Fitting a minibinder to a PIN family toxin

How do you cover a greasy patch of protein when charged side chains stand all around it? That is the problem at this site on a putative toxin-antitoxin system toxin component of the PIN family. Its helices and loops present aromatic rings, small alanines and stretches of backbone, with acidic and basic groups close by. A binder has to bury the nonpolar surface while leaving each charge either a partner or access to water.

The target sequence: MEIVIDTNVLVAGLLSPFGACGKIVRMVSAGDLTLSFDARILSEYKEVLRRPRFGFEEEKVAAFLDYIVYRGRAVASSPLSHSLPDPDDEPFLEVTLASQSVCLVTGNQKHFPAERCQGAKVASPNEFLIFFKNQQAEKKRRTKGSTRTRKKPHAG

The starting binder, 67 residues long: EDYLRRIKEAKSAREVMEIFEEAFRAGLGGDEEFMEEVMRYARENYDSEHLNFFLFVFYNFYGPPRQ

Co-folded model of the target and the binder:
């Protein structure tokens, strides 16, 4: 499954494994999710992850980002038809629209007004995890086919 | 409770990742010997880029403080 994530989701996920952002980072590292990006997004990741207040070691950040580039998808995109409230958010939506990504995951959904997203799904980390869980459940039903279903609950 | 035994009995890299995550939630992320043995076991018994990177993230961003 392919997604785009904003930089704050990545930072929060690398600071703590057990929140929603941490779960998403673990899914990327385990190969369940593929990140789409472009040069602008990657440059922001590189700059923000190296900020001293986060306490990440430079060599570990470099190794992490090398893996993201190696396993992820570099995507060429087109400018949005309508600007966003913050122009710095536009690369994330532009790449989401231009890629096979199922959504953009962000903690700042208000920065992505629905009328400006051109049909792209924009989800919070928690909303994305619910979406992913539901997709996995639907996928299992399709794999089993319609030959056998769990029969009706009997009146208890 | 015997997470290392369960990891050594696992039949796939995916299963190792699942058991490891459970162990980490249970507090073994602060146990350097457990963390090092899992890394050694994974390197010796699996050829999986995903398992290696999954463990890399835990050891380098979530593991115990280094000296």
């Amino acid at each position: 499954m392919e997604i785009v994530i904003d930089t704050n989701v990545l930072v929060a996920g690398l600071l703590s494994p057990f929140g929603a952002c941490g779960k998403i980072v673990r899914m990327v590292s385990a190969g369940d999710l593929t990140l789409s990006f472009d040069a602008r997004i990657l440059s922001e990741y590189k700059e923000v992850l190296r900020r001293p207040r986060f306490g990440f070691e430079e060599e570990k950040v470099a190794a992490f980002l090398d893996y993201i580039v190696y396993r992820g998808r570099a995507v060429a995109s087109s400018p949005l038809s309508h600007s966003l409230p913050d122009p710095d958010d536009e690369p994330f939506l532009e790449v989401t629209l231009a890629s096979q990504s199922v959504c953009l995951v962000t903690g700042n959904q208000k920065h992505f007004p629905a009328e400006r997203c051109q049909g792209a799904k924009v989800a919070s980390p928690n909303e994305f995890l619910i979406f992913f869980k539901n997709q996995q459940a639907e996928k299992k039903r399709r794999t089993k086919g319609s030959t056998r279903t769990r029969k009706k609950p009997h009146a208890g | 409770e015997d997470y290392l035994r369960r990891i050594k009995e696992a039949k796939s890299a995916r299963e190792v990742m699942e058991i490891f995550e459970e162990a980490f939630r249970a507090g073994l992320g602060g146990d350097e010997e457990f963390m090092e043995e899992v890394m050694r076991y994974a390197r010796e018994n699996y050829d999986s880029e995903h398992l290696n990177f999954f463990l890399f993230v835990f050891y380098n961003f979530y593991g115990p403080p280094r000296q």

Every structure and outcome here is computed rather than measured, so treat each as a presumably reasonable guess.

The starting binder docks mainly with two helices. Its helix 2 runs past the target's Phe18, Arg26, Ala30 and Asp32, while its helix 4 lays a row of mostly aromatic side chains across the target's Leu14, Phe64, Tyr67 and their neighbors. Each step mutates the running best, initially this starting design, and is compared with it.

Step 1 combines p.Arg14Tyr and p.Met17Leu in the binder's helix 2. Predicted binding is far weaker, and the pair is dropped. Beforehand, Arg14 forms a salt bridge with the target's Asp32, and Met17 rests against the target's Ala30. The variant cannot be placed reliably on the target, so there are no new contacts to interpret, and the loss cannot be assigned to either mutation alone.

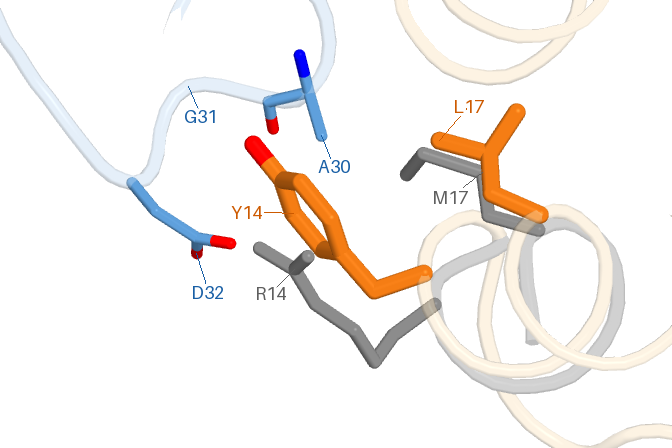
The p.Arg14Tyr and p.Met17Leu variant laid onto the earlier pose, with old side chains gray, new ones orange, and target residues Ala30, Gly31 and Asp32 blue. The close-ups each come from a single predicted structure, whose polar contacts are dashed; the description keeps to bonds found in a majority of the models.

Step 2 makes p.Tyr62Trp in helix 4. It comes out ahead in the prediction and becomes the running best. Tyrosine hydrogen-bonds to the backbone of the target's Gly13 and lies against Gly13, Leu14, Ser16 and Pro17. Tryptophan hydrogen-bonds to the backbone at both Gly13 and Leu14, stays against Leu14 and Pro17, and reaches the target's Val25 and Arg26. Its larger ring system still carries a hydrogen-bond donor, and the extra reach may be what helps in this version of the binder.

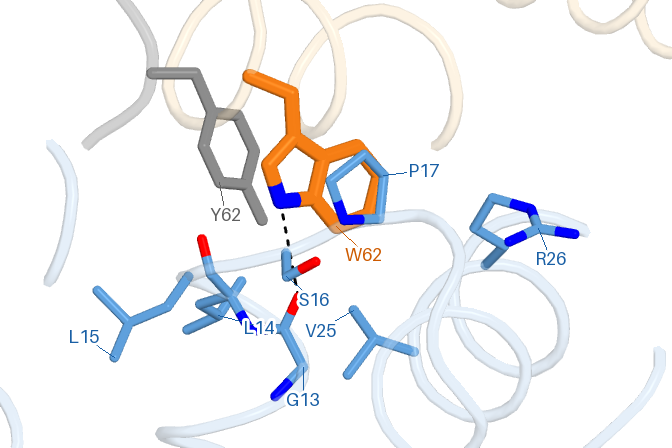
The p.Tyr62Trp mutation beside target residues Gly13 through Pro17, Val25 and Arg26.

Step 3 tries p.Arg14Tyr alone. Predicted binding is weaker, so arginine stays. The salt bridge to the target's Asp32 disappears, and tyrosine only grazes Ala30 and Asp32. A bulky, stiff ring may be a poor fit at this polar edge, although the contacts do not establish whether the missing bridge itself matters.

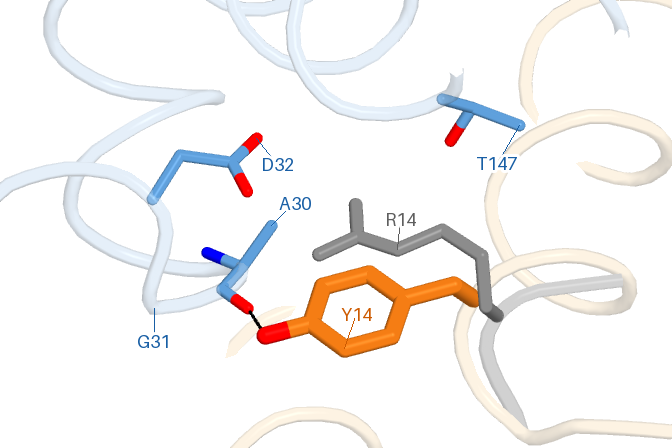
The p.Arg14Tyr mutation with target residues Ala30, Gly31, Asp32 and Thr147.

Step 4 introduces p.Phe53Asp in helix 4, which falls far behind in the prediction and is discarded. Phenylalanine nestles among the target's Ser29, Phe64, Tyr67 and Ile68, whereas the aspartate variant has no dependable docked arrangement. The likely trouble is twofold: a large nonpolar surface is gone, and a carboxylate would have to shed water to enter a mostly oily site.

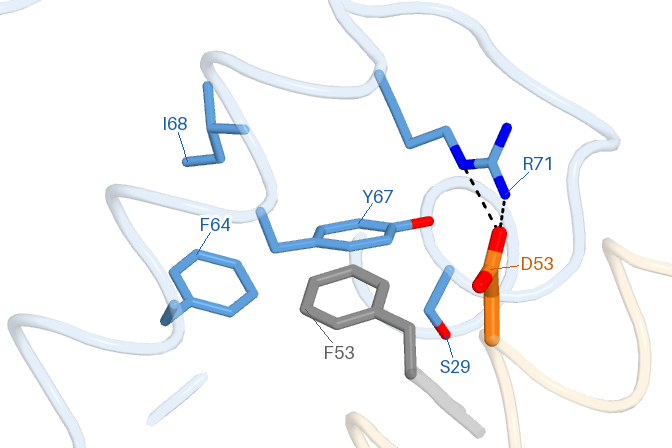
The p.Phe53Asp mutation among target residues Ser29, Phe64, Tyr67, Ile68 and Arg71.

Step 5 pairs p.Asp47Asn in a binder loop with p.Phe56Trp in helix 4. Predicted binding is stronger, and both are carried forward. Position 47 makes no lasting contact with the target as either residue. At binder position 56, phenylalanine covers the target's Ala63 and Phe64, and tryptophan adds Lys60, whose long hydrocarbon stem can lie against a ring. That makes tryptophan the easier mutation to rationalize, but the gain belongs to the pair.

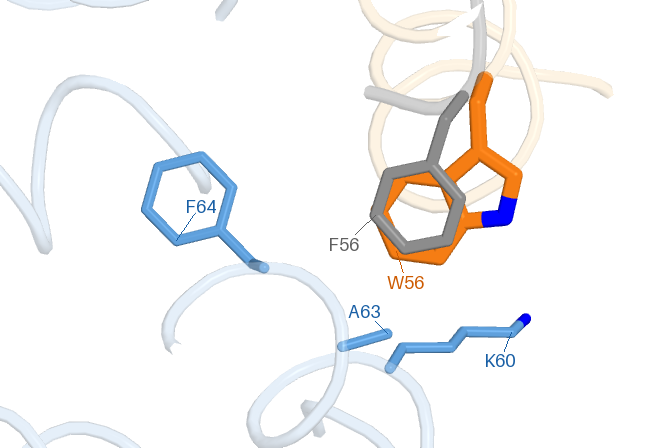
The p.Phe56Trp mutation against target residues Lys60, Ala63 and Phe64.

Step 6 is p.Phe24Ile in helix 2. The variant comes out behind in the prediction and is set aside. Both side chains touch the target's Phe18, so the partner is unchanged. Shape could be the difference, since branched isoleucine cannot meet an aromatic ring the way another flat ring can.

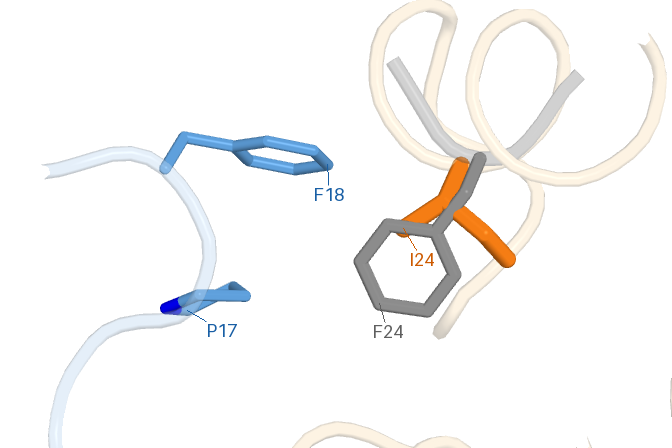
The p.Phe24Ile mutation next to target residues Pro17 and Phe18.

Step 7 applies p.Trp62Tyr, restoring the starting residue. Predicted binding is about the same, and the running best keeps tryptophan. Tyrosine gives up the hydrogen bond to the target's Leu14 backbone and the reach to Val25 and Arg26, but still bonds to Gly13 and lies along Gly13 through Pro17. Elsewhere, binder Phe58 picks up target Pro17, and binder Arg66 is no longer near the similarly charged target Lys60. These adjustments may compensate, and tryptophan's earlier advantage seems to depend on the rest of the binder.

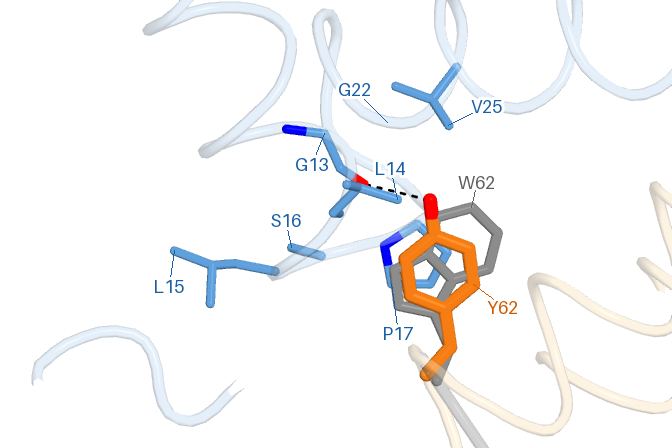
The p.Trp62Tyr mutation with target residues Gly13 through Pro17, Gly22 and Val25.

Step 8 reverses a charge in helix 4 with p.Glu49Arg. This weakens predicted binding and is not kept. Glutamate leans on and hydrogen-bonds to the target's Tyr70 while forming a salt bridge with Arg71. Arginine retains a hydrogen bond to Tyr70 but presses its positive charge up against Arg71. Trading attraction for repulsion probably explains the loss, even though binder Arg66 again leaves the vicinity of target Lys60.

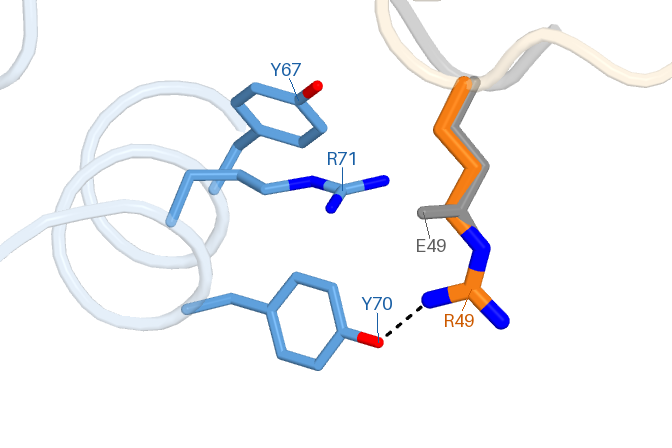
The p.Glu49Arg mutation facing target residues Tyr67, Tyr70 and Arg71.

Step 9 adds a hydroxyl through p.Phe24Tyr. The prediction puts it behind the running best, so phenylalanine remains. Tyrosine keeps the contact with the target's Phe18 and also touches Pro17, so the contacts alone do not explain the result. Perhaps the hydroxyl loses some water without finding a hydrogen-bond partner.

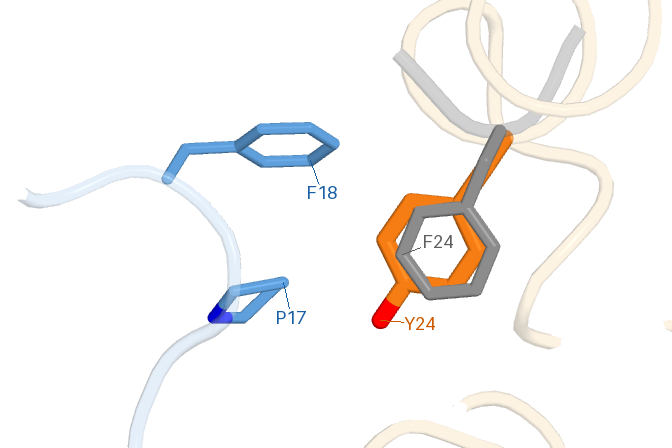
The p.Phe24Tyr mutation beside target residues Pro17 and Phe18.

Step 10 brings p.Arg14Ser together with p.Met17Ile. Predicted binding is weaker, and neither is retained. Serine loses the bridge to the target's Asp32 and finds no consistent partner, while isoleucine merely brushes the Ala30 that methionine sits firmly against. A shorter, branched side chain may reach that alanine poorly, but this step cannot separate the two effects.

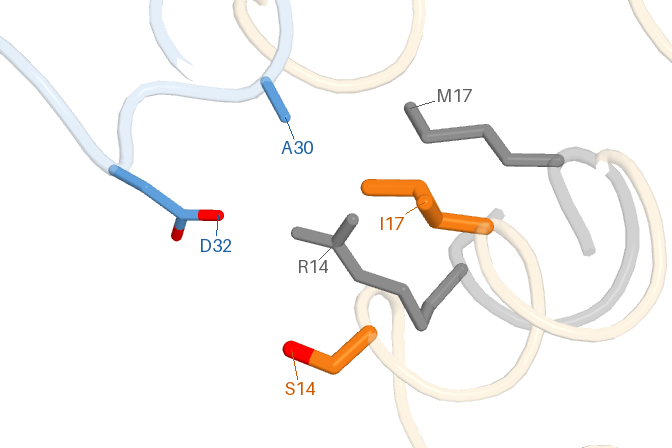
The p.Arg14Ser and p.Met17Ile mutations near target residues Ala30 and Asp32.

Step 11 places p.Pro65Gly in the binder's C-terminal loop. It comes out ahead in the prediction and joins the running best. Proline has no persistent contact with the target, whereas glycine makes a backbone hydrogen bond to the target's Lys60. Proline's ring restricts the chain, and glycine's freedom plausibly lets the tail turn toward the lysine. Binder Arg66 also ceases to crowd that positive charge, though the same relief accompanies steps 7 and 8 without a net gain.

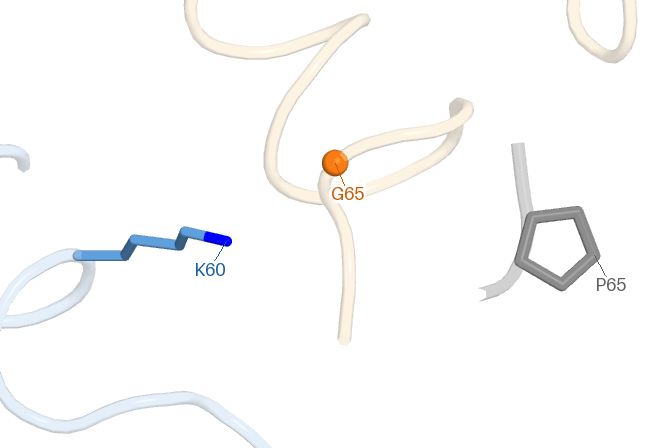
The p.Pro65Gly mutation by target residue Lys60, with the old binder laid onto the new pose.

Step 12 combines p.Glu49Tyr and p.Phe53Tyr. Together they give weaker predicted binding and are left out. Glu49 has hydrogen bonds to the target's Tyr67 and Tyr70, the former involving backbone, plus its salt bridge to Arg71; Tyr49 simply rests against Arg71. Position 53 touches the target's Ser29, Phe64 and Tyr67 with either ring. The lost polar network is the more visible suspect, but a cost from the new hydroxyl at 53 cannot be excluded.

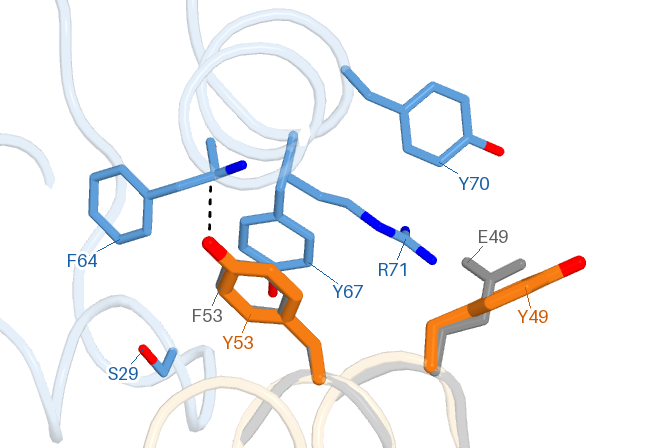
The p.Glu49Tyr and p.Phe53Tyr mutations with target residues Ser29, Phe64, Tyr67, Tyr70 and Arg71.

Step 13 reverses a charge in helix 2 with p.Arg14Glu. The prediction is roughly level, and arginine stays. The salt bridge to the target's Asp32 is gone, and glutamate settles on no other target residue. The bridge therefore appears dispensable, which suggests that step 3 reflects something about tyrosine more than the absence of arginine.

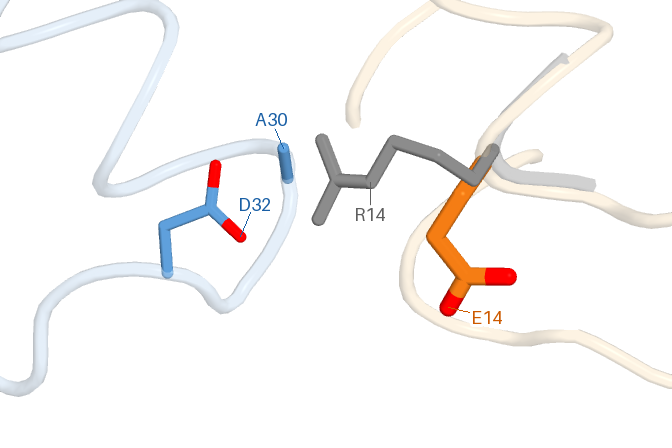
The p.Arg14Glu mutation near target residues Ala30 and Asp32.

Step 14 tests p.Glu49Leu. It comes out behind in the prediction, leaving glutamate in place. Leucine fits against the target's Tyr67, Tyr70 and Arg71, but the hydrogen bonds and salt bridge at this position vanish. Binder Asn60 gains a hydrogen bond to target Lys60, while binder His50 loses touch with Arg71. Nonpolar contact apparently cannot replace what the carboxylate offers here.

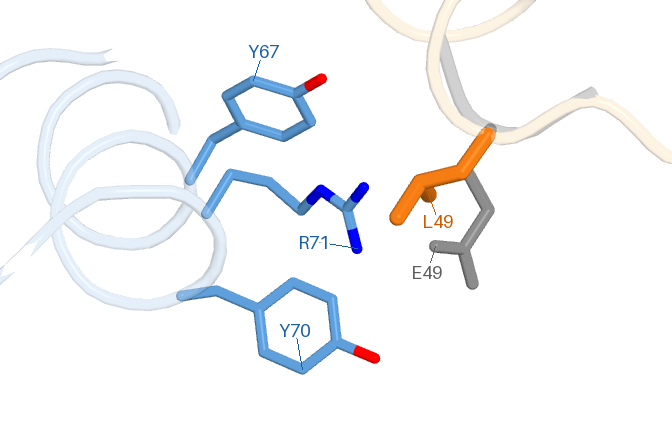
The p.Glu49Leu mutation against target residues Tyr67, Tyr70 and Arg71.

Step 15 makes p.Met17Trp. Predicted binding is far weaker, and methionine is retained. Both residues lie against the target's Ala30, so the contacts leave this large drop unexplained. One possibility is that slender, flexible methionine fits a gap that cannot take a rigid double ring without disturbing its surroundings.

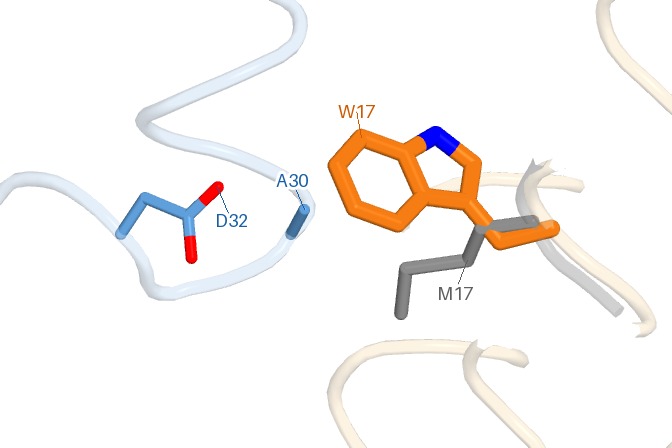
The p.Met17Trp mutation beside target residues Ala30 and Asp32.

Step 16 changes the binder's C-terminal residue with p.Gln67His. Predicted binding is essentially unchanged, so glutamine stays. Either side chain only skims the target's Glu57 and Lys60, consistent with a chain end that contributes little.

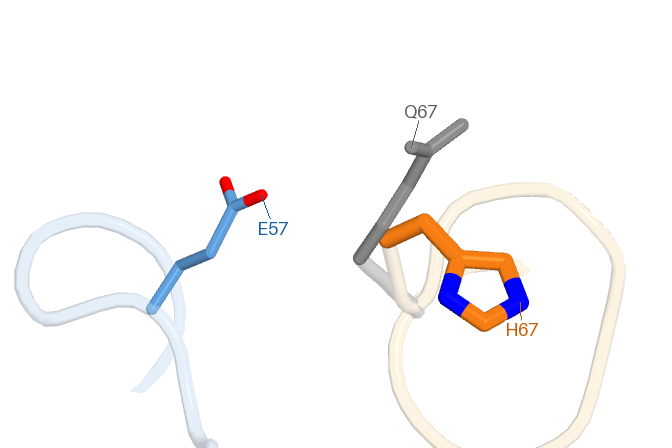
The p.Gln67His mutation near target residue Glu57.

The best design overall is the one from step 11, carrying p.Asp47Asn, p.Phe56Trp, p.Tyr62Trp and p.Pro65Gly. It comes out far ahead of the start in the prediction, with a confidently modelled interface.

Its sequence: EDYLRRIKEAKSAREVMEIFEEAFRAGLGGDEEFMEEVMRYARENYNSEHLNFFLWVFYNFWGPGRQ

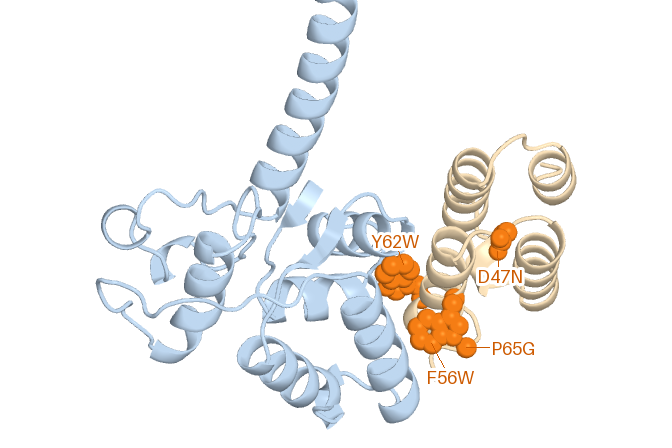
The whole final complex, with the target pale blue, the binder pale orange, and side chains that differ from the start as orange spheres.

Against this target, the predictions favor a broad aromatic face on the binder's helix 4. Phe53, Trp56, Val57 and Phe61 gather around the target's Phe64, although Val57 and Phe61 are never varied and Trp56 is tested only alongside Asn47. Binder position 62 suits a ring that can donate a hydrogen bond to the target's backbone, with tryptophan ahead of tyrosine in one setting and level in another. Around that core, the predictions prefer glutamate at 49 for the target's Tyr70 and Arg71, phenylalanine at 24 against Phe18, slender methionine at 17 over Ala30, and glycine at 65 offering backbone to Lys60.

There is some latitude at the binder's edges, where glutamate at 14 and histidine at 67 make little computed difference. The predictions argue against aspartate in the oily site at 53, a positive or nonpolar residue at 49, tryptophan's bulk at 17, tyrosine at 14, and either isoleucine or tyrosine in place of the plain ring at 24.